Variants of a minibinder against Reichenbachiella 2'-5' RNA ligase

The target is 2'-5' RNA ligase from Reichenbachiella.

Target sequence: MAIVPDEPVREQVHEFKLEAAERYGSKAALKSPPHITLHMPFQWRDDREDQLLEVMRSFSFDHYPIELSLDGFDFFPPRVVYVKVDENEALRELQKSLCDHIRRELNVFNATYKDMGFHPHMTIAFRDLKKTLFPQVMEDYSQRNFQTKMTVAGFTLLKNESKQWQEVLYTGYSDR

Starting binder: SDRAERRFFKRDANKLKKKIRKAHKEGDRAALERHKVEFLSLQTLMMLEPHLLPNKDLMAEVARIEKKAMQ

Predicted structure:
């Protein structure tokens, strides 16, 4: 479950992913739309998908809309480049409330996040970025200016089908 | 291949676990901060391509050790 940004941020971040693929050969991030992960992936039966969708639609959050600031790029060496998301308490509350709702309604736990904390980011390149290129990549993206804002009024269920992340359902405060 | 990549990342996770334990035992806070960043790199892989990671128990164990060491 993730936040997929509205335009123009969606296209801007997608273009960064395309550029990373073209310049540095890192294509793995193109398998998903631009997104900020709220809940780690979990297995769910296809014949029970309606239950999942109903639980997702039953979630409510009182502090929409959330304004996020995106501020340049940062890195998880040795392979990850991402767009930075500035600290935002309402986003942190959304993530906690969503994870609590999913645990309560579906008995699915976001177990790997507990003490490392929520670290919102939008991945541009990861797995197939060569370690030998990473210093060059860091120098390139550290010189770039990308400061913008985006509005969060809901979130999207992403489903992995044939190693591609598909947008299945959006739910939120208002219609898109 | 997926099998070869999965073995590679399993080795990385086990090495990270050992590095965290060593840095904690030695009180090396700078090393602990570097290992936290490496864990976030593995966690990004888990978010996007969970089929390439070692099982969830290993990743949860690494997270627990990191939490304890950062205290």
């Amino acid at each position: 479950m993730a936040i997929v940004p509205d335009e123009p941020v969606r296209e801007q971040v997608h273009e960064f992913k395309l550029e990373a693929a073209e310049r540095y050969g890192s294509k793995a991030a193109l398998k998903s739309p631009p997104h900020i992960t709220l809940h780690m992936p979990f297995q769910w039966r296809d014949d029970r998908e309606d239950q999942l969708l109903e639980v997702m639609r039953s979630f409510s959050f009182d502090h929409y809309p959330i304004e996020l600031s995106l501020d340049g790029f940062d890195f998880f060496p040795p392979r990850v480049v991402y767009v930075k998301v500035d600290e935002n308490e309402a986003l942190r509350e959304l993530q906690k409330s969503l994870c609590d709702h999913i645990r309560r309604e579906l008995n699915v736990f976001n177990a790997t996040y507990k003490d490392m904390g929520f670290h919102p980011h939008m991945t541009i390149a990861f797995r197939d970025l060569k370690k030998t290129l990473f210093p060059q990549v860091m120098e390139d993206y550290s010189q770039r200016n990308f400061q913008t804002k985006m509005t969060v009024a809901g979130f999207t269920l992403l489903k992995n089908e044939s190693k591609q992340w598909q947008e299945v359902l959006y739910t939120g405060y208002s219609d898109r | 291949s997926d099998r070869a990549e999965r073995r590679f990342f399993k080795r990385d996770a086990n090495k990270l676990k050992k590095k965290i334990r060593k840095a904690h035992k030695e009180g090396d806070r700078a090393a602990l901060e570097r290992h936290k960043v490496e864990f976030l790199s593995l966690q990004t892989l888990m978010m996007l391509e969970p089929h390439l990671l070692p099982n969830k128990d290993l990743m949860a164990e690494v997270a627990r050790i990191e939490k304890k060491a950062m205290q």

All structures and binding effects described here are predicted by computation, not measured.

Design 1. Here E66L is examined. Predicted binding is greatly enhanced over the starting binder. Position 66, in the binder's third helix, lies against target M116 before and after, but leucine probably suits that nonpolar methionine better than a charged glutamate does. The binder's loop also shifts its contacts: P50 and L53 reach target N160 and P41, while E49 loses a salt bridge to target K31. This design becomes the reference, the best so far, on which new mutations are built and judged.

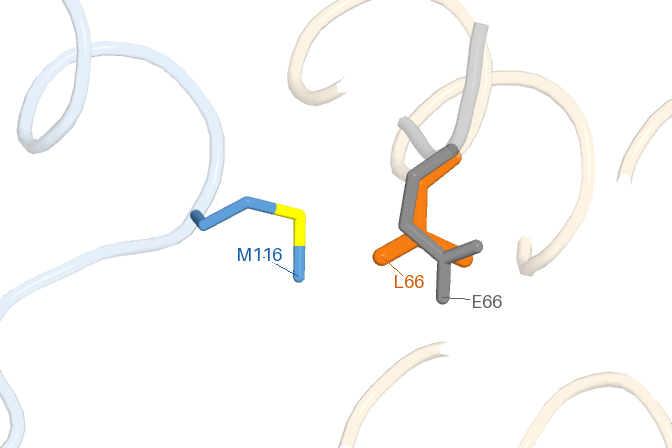
E66L beside target M116, with the old side chain gray, the new one orange and the target blue. The close-ups each come from a single predicted structure, whose polar contacts are dashed; only those that persist from model to model count as bonds in the text.

Design 2. For L48Y+L66M, the predicted consequence for complex formation is a loss. In helix 2, Y48 keeps leucine's contacts with target T123, F126 and W165 and adds a hydrogen bond to target H35, while M66 still meets target M116. The contacts do not explain the decline, but they show that an extra hydrogen bond does not guarantee a better design.

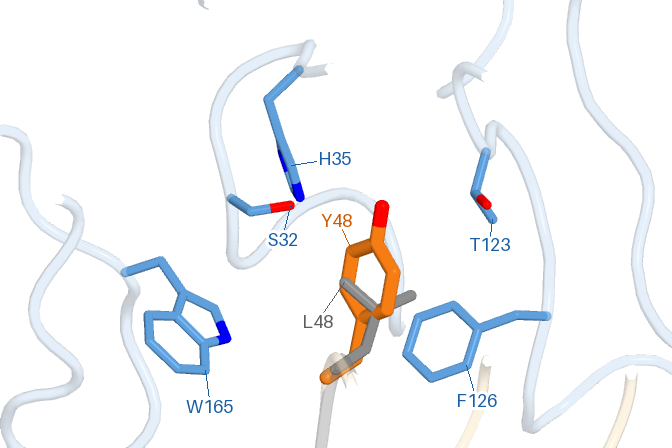
L48Y among target S32, H35, T123, F126 and W165.

Design 3. With L45I+E49Y present, the binder's hold on the target is expected to loosen. Position 45, in helix 2, trades target F126 for R127. In the loop, Y49 still rests on both but cannot form glutamate's salt bridge to R127. The missing charge pair is a plausible cause, though neither mutation is tested alone.

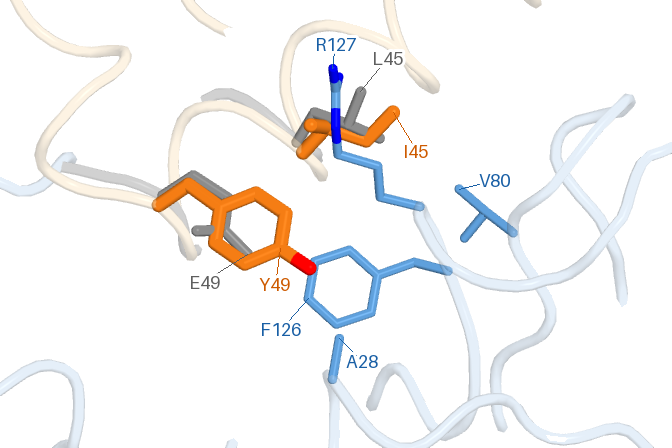
L45I+E49Y with target A28, V80, F126 and R127.

Design 4. This design tests D12N+E49N, and predicted binding is sharply diminished. Position 12, in helix 1, makes no lasting contact either way. N49 replaces the salt bridge to target R127 with a hydrogen bond and leaves target F126, and binder L48 loses its backbone hydrogen bond to target W165. Suspicion again falls on removing the charge at 49.

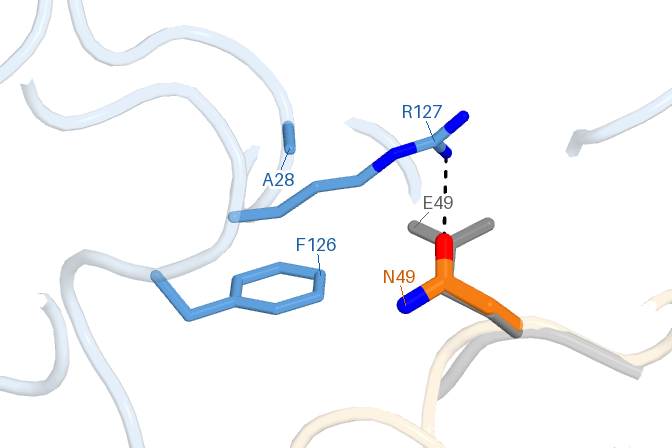
E49N near target A28, F126 and R127.

Design 5. F8E+M59L brings a computed gain in complex formation. Position 8, in helix 1, has no steady partner before or after. In helix 3, L59 settles against target T112, which methionine did not consistently touch, and binder Q43 switches from packing against that threonine to hydrogen bonding with it. A better fit around T112 may be responsible, although F8E could also contribute. Both mutations enter the reference.

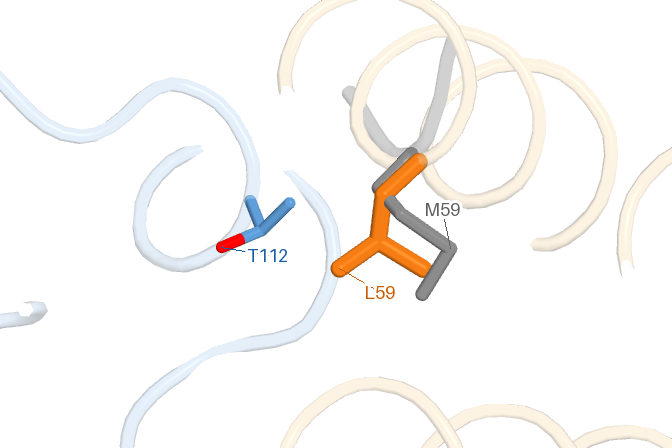
M59L beside target T112.

Design 6. Provided V37K+M47E is present, the binder's hold is predicted to tighten. Both sites are in helix 2. Position 37 moves from target F76 to P77. E47 keeps methionine's packing against target T37 and M40 and now hydrogen bonds to target Y113, suggesting that this spot suits a carbon stem with a polar tip. The two effects cannot be separated, and the pair is carried forward in the new reference.

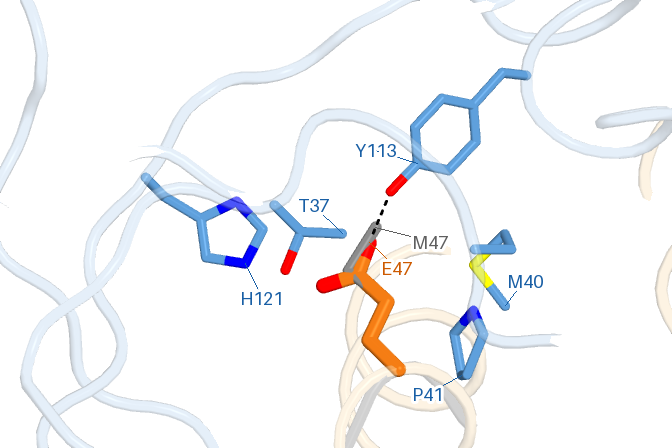
M47E among target T37, M40, P41, Y113 and H121.

Design 7. Here L48K is examined, and modelled binding is essentially unaffected. Lysine's long chain preserves the packing on target T123 and F126, and the backbone bond to target W165 survives. A hydrogen bond to target H35 appears, as with tyrosine, again without net benefit, while binder T44 loses touch with T123. The reference keeps leucine.

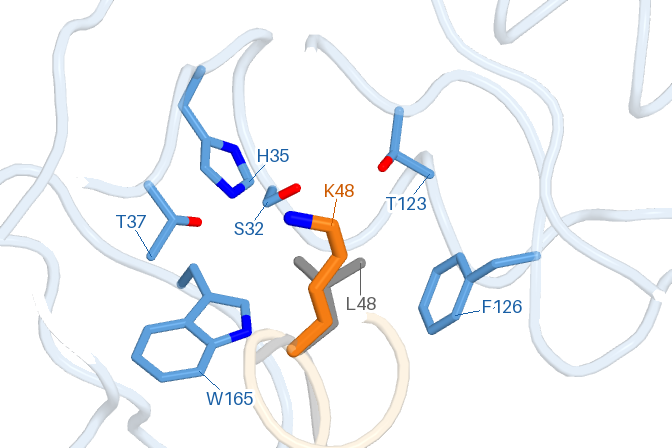
L48K with target S32, H35, T37, T123, F126 and W165.

Design 8. F39R+L66Y results in a predicted loss for the complex. In helix 2, F39 lies against target T112 and M116, whereas arginine keeps M116 and hydrogen bonds to the backbone of T112. Y66 also stays on M116. Both mutations bring polar groups near this methionine, which may suit it poorly, but either could be at fault.

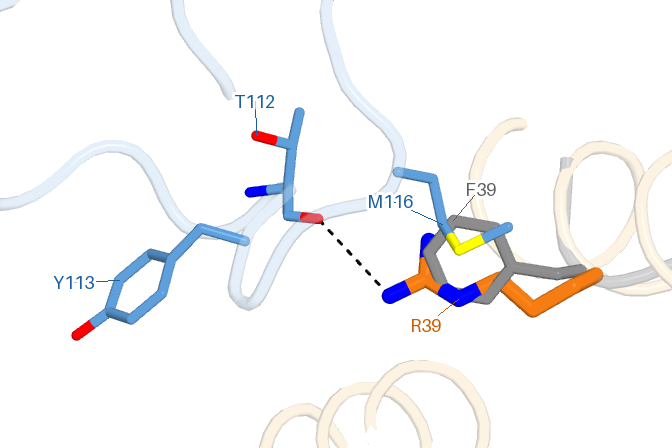
F39R near target T112, Y113 and M116.

Design 9. With T44I in place, the computed hold on the target loosens. This helix 2 threonine touches target V80 and T123 and hydrogen bonds to target H121. Isoleucine contacts target F76, V80 and H121 but has no hydroxyl to make that bond, and binder S41 parts from F76. The site appears to favor a small polar residue over added hydrophobic bulk.

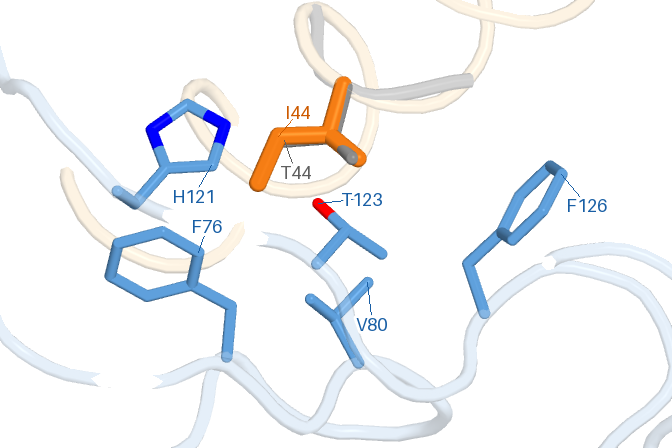
T44I among target F76, V80, H121, T123 and F126.

Design 10. The mutations examined here are L45E+E49D, which leave predicted binding about the same. E45 only grazes target R79, F126 and R127, where leucine packed against the latter two. D49, though shorter than glutamate, retains both its packing and the salt bridge to R127. This suggests that charge matters more than length at 49. The reference stands.

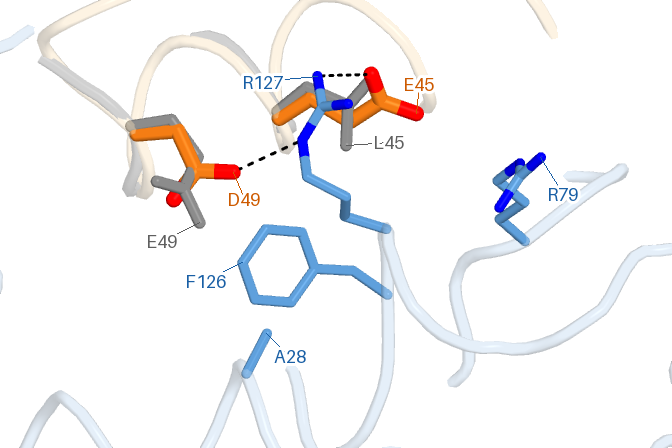
L45E+E49D with target A28, R79, F126 and R127.

Design 11. A4E+L45E makes no appreciable difference to modelled complex formation. Position 4, in helix 1, finds no stable partner, and E45 again only brushes the target. Binder F39 also slips off target T112. Two designs now give up the packing of L45 at no evident cost, so it probably contributes little. Neither mutation is kept.

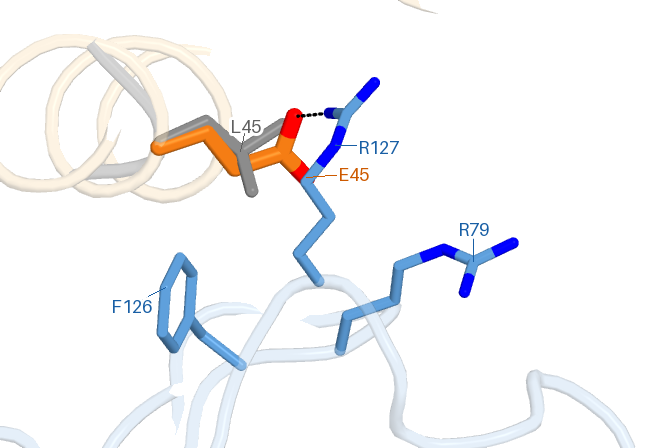
L45E near target R79, F126 and R127.

Design 12. With E38K present, the binder's grip is expected to stay much as it is. This helix 2 position skims target P77 as glutamate, and P77 and P78 as lysine, so it seems too peripheral for charge reversal to matter. Binder E5 loses its salt bridge to target R127 without apparent penalty. The reference is unchanged.

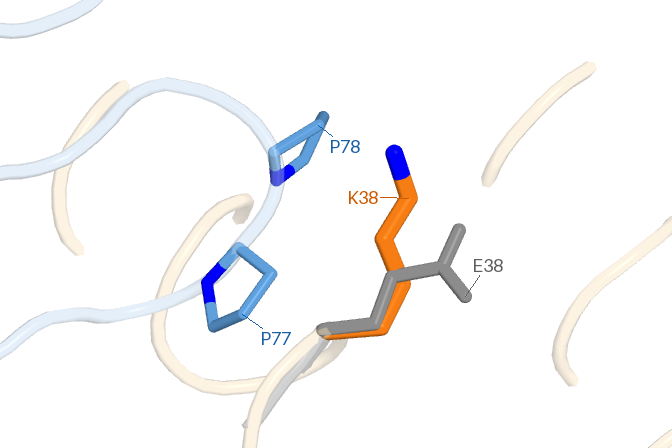
E38K beside target P77 and P78.

Design 13. Here P50A+L66K is examined. Predicted binding is severely diminished. In the reference, loop residue P50 rests on target N160 and W165, and L66 on target M116. The variant cannot be placed reliably on the target, so its contacts are unknown. Losing proline's rigidity, putting a charge beside the methionine, or both could be responsible.

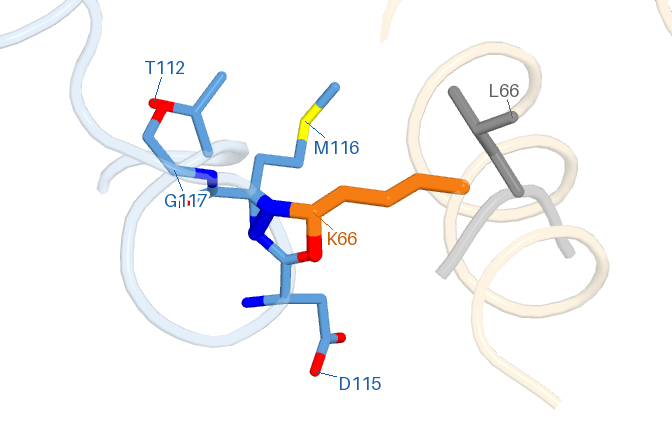
L66K with target T112, D115, M116 and G117.

Design 14. For E47M+E49N, the computed consequence is a large loss in complex formation. Restoring methionine at 47 removes the hydrogen bond to target Y113, while N49 again gives up target F126 and the salt bridge to target R127. Both designs containing E49N fare far worse, which implicates it, though the reversion may add to the damage.

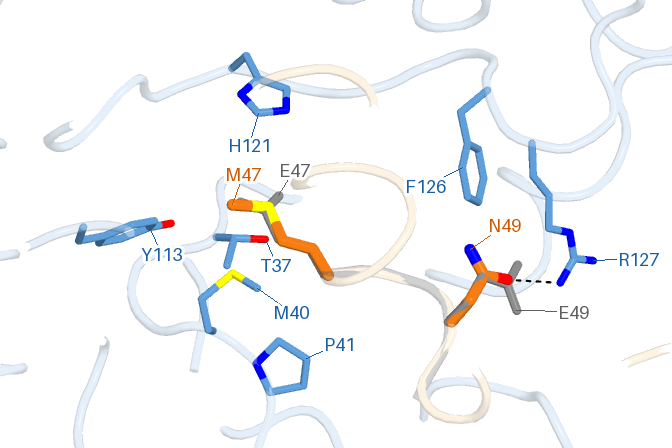
E47M+E49N among target T37, M40, P41, Y113, H121, F126 and R127.

Design 15. Once S41I is introduced, the binder's hold is predicted to loosen greatly. Serine, in helix 2, sits against target F76, and isoleucine reaches target V80 as well. However, binder K37 and T44 lose their respective contacts with target P77 and T123. The branched side chain may act as a wedge where the helix needs to lie close.

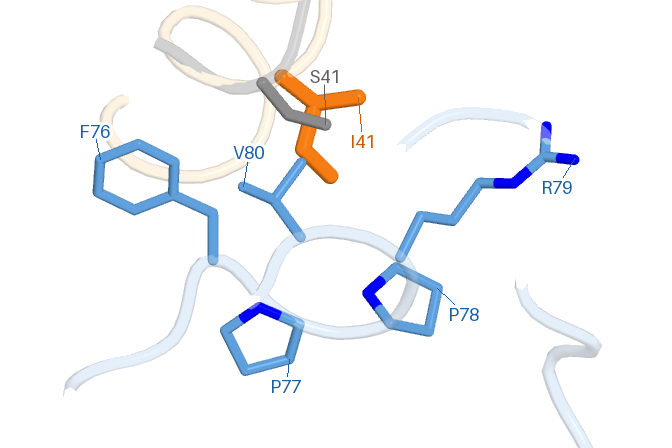
S41I near target F76, P77, P78, R79 and V80.

Design 16. This design tests Q43N, and predicted binding is largely unaffected. The shorter amide, in helix 2, stays on target M40 and exchanges packing against target Y113 for a hydrogen bond to target T112. The trade appears even, and the reference retains glutamine.

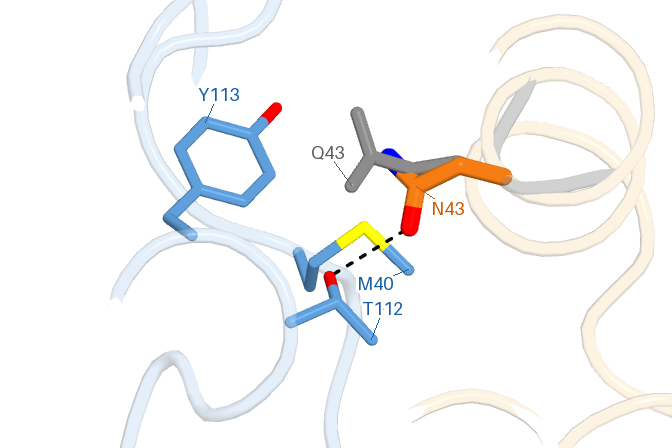
Q43N with target M40, T112 and Y113.

The best overall is design 6, which carries F8E+V37K+M47E+M59L+E66L. It has a confidently modelled interface and is predicted to bind far better than the starting binder.

Final sequence: SDRAERREFKRDANKLKKKIRKAHKEGDRAALERHKKEFLSLQTLMELEPHLLPNKDLLAEVARILKKAMQ

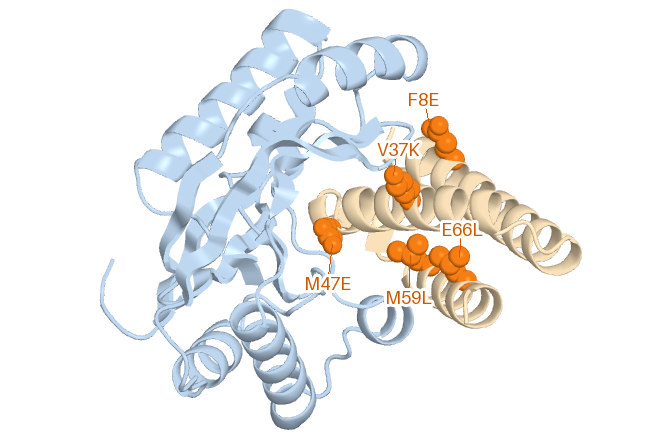
The final complex, with the target pale blue, the binder pale orange and side chains that differ from the start as orange spheres.

The predictions favor a binder whose second helix and following loop carry most of the interface, supported by helix 3. The clearest preference is for leucine at binder position 66, against target M116. Leucine at 59, on target T112, and glutamate at 47, bonded to target Y113, also look favorable, though each arrives with a companion mutation. Along helix 2, the models prefer a small serine at 41 against target F76 and threonine at 44 to hydrogen bond with target H121. In the loop, they favor an acidic residue at 49 for target R127, and proline at 50 is prudent to keep beside target W165.

Binder positions 38, 43, 45 and 48 tolerate some change without predicted gain. What the predictions discourage is hydrophobic bulk at 41 or 44, a neutral residue at 49 and a charge at 66. Against this target, an added contact seems a poor bargain when it disturbs those already in place.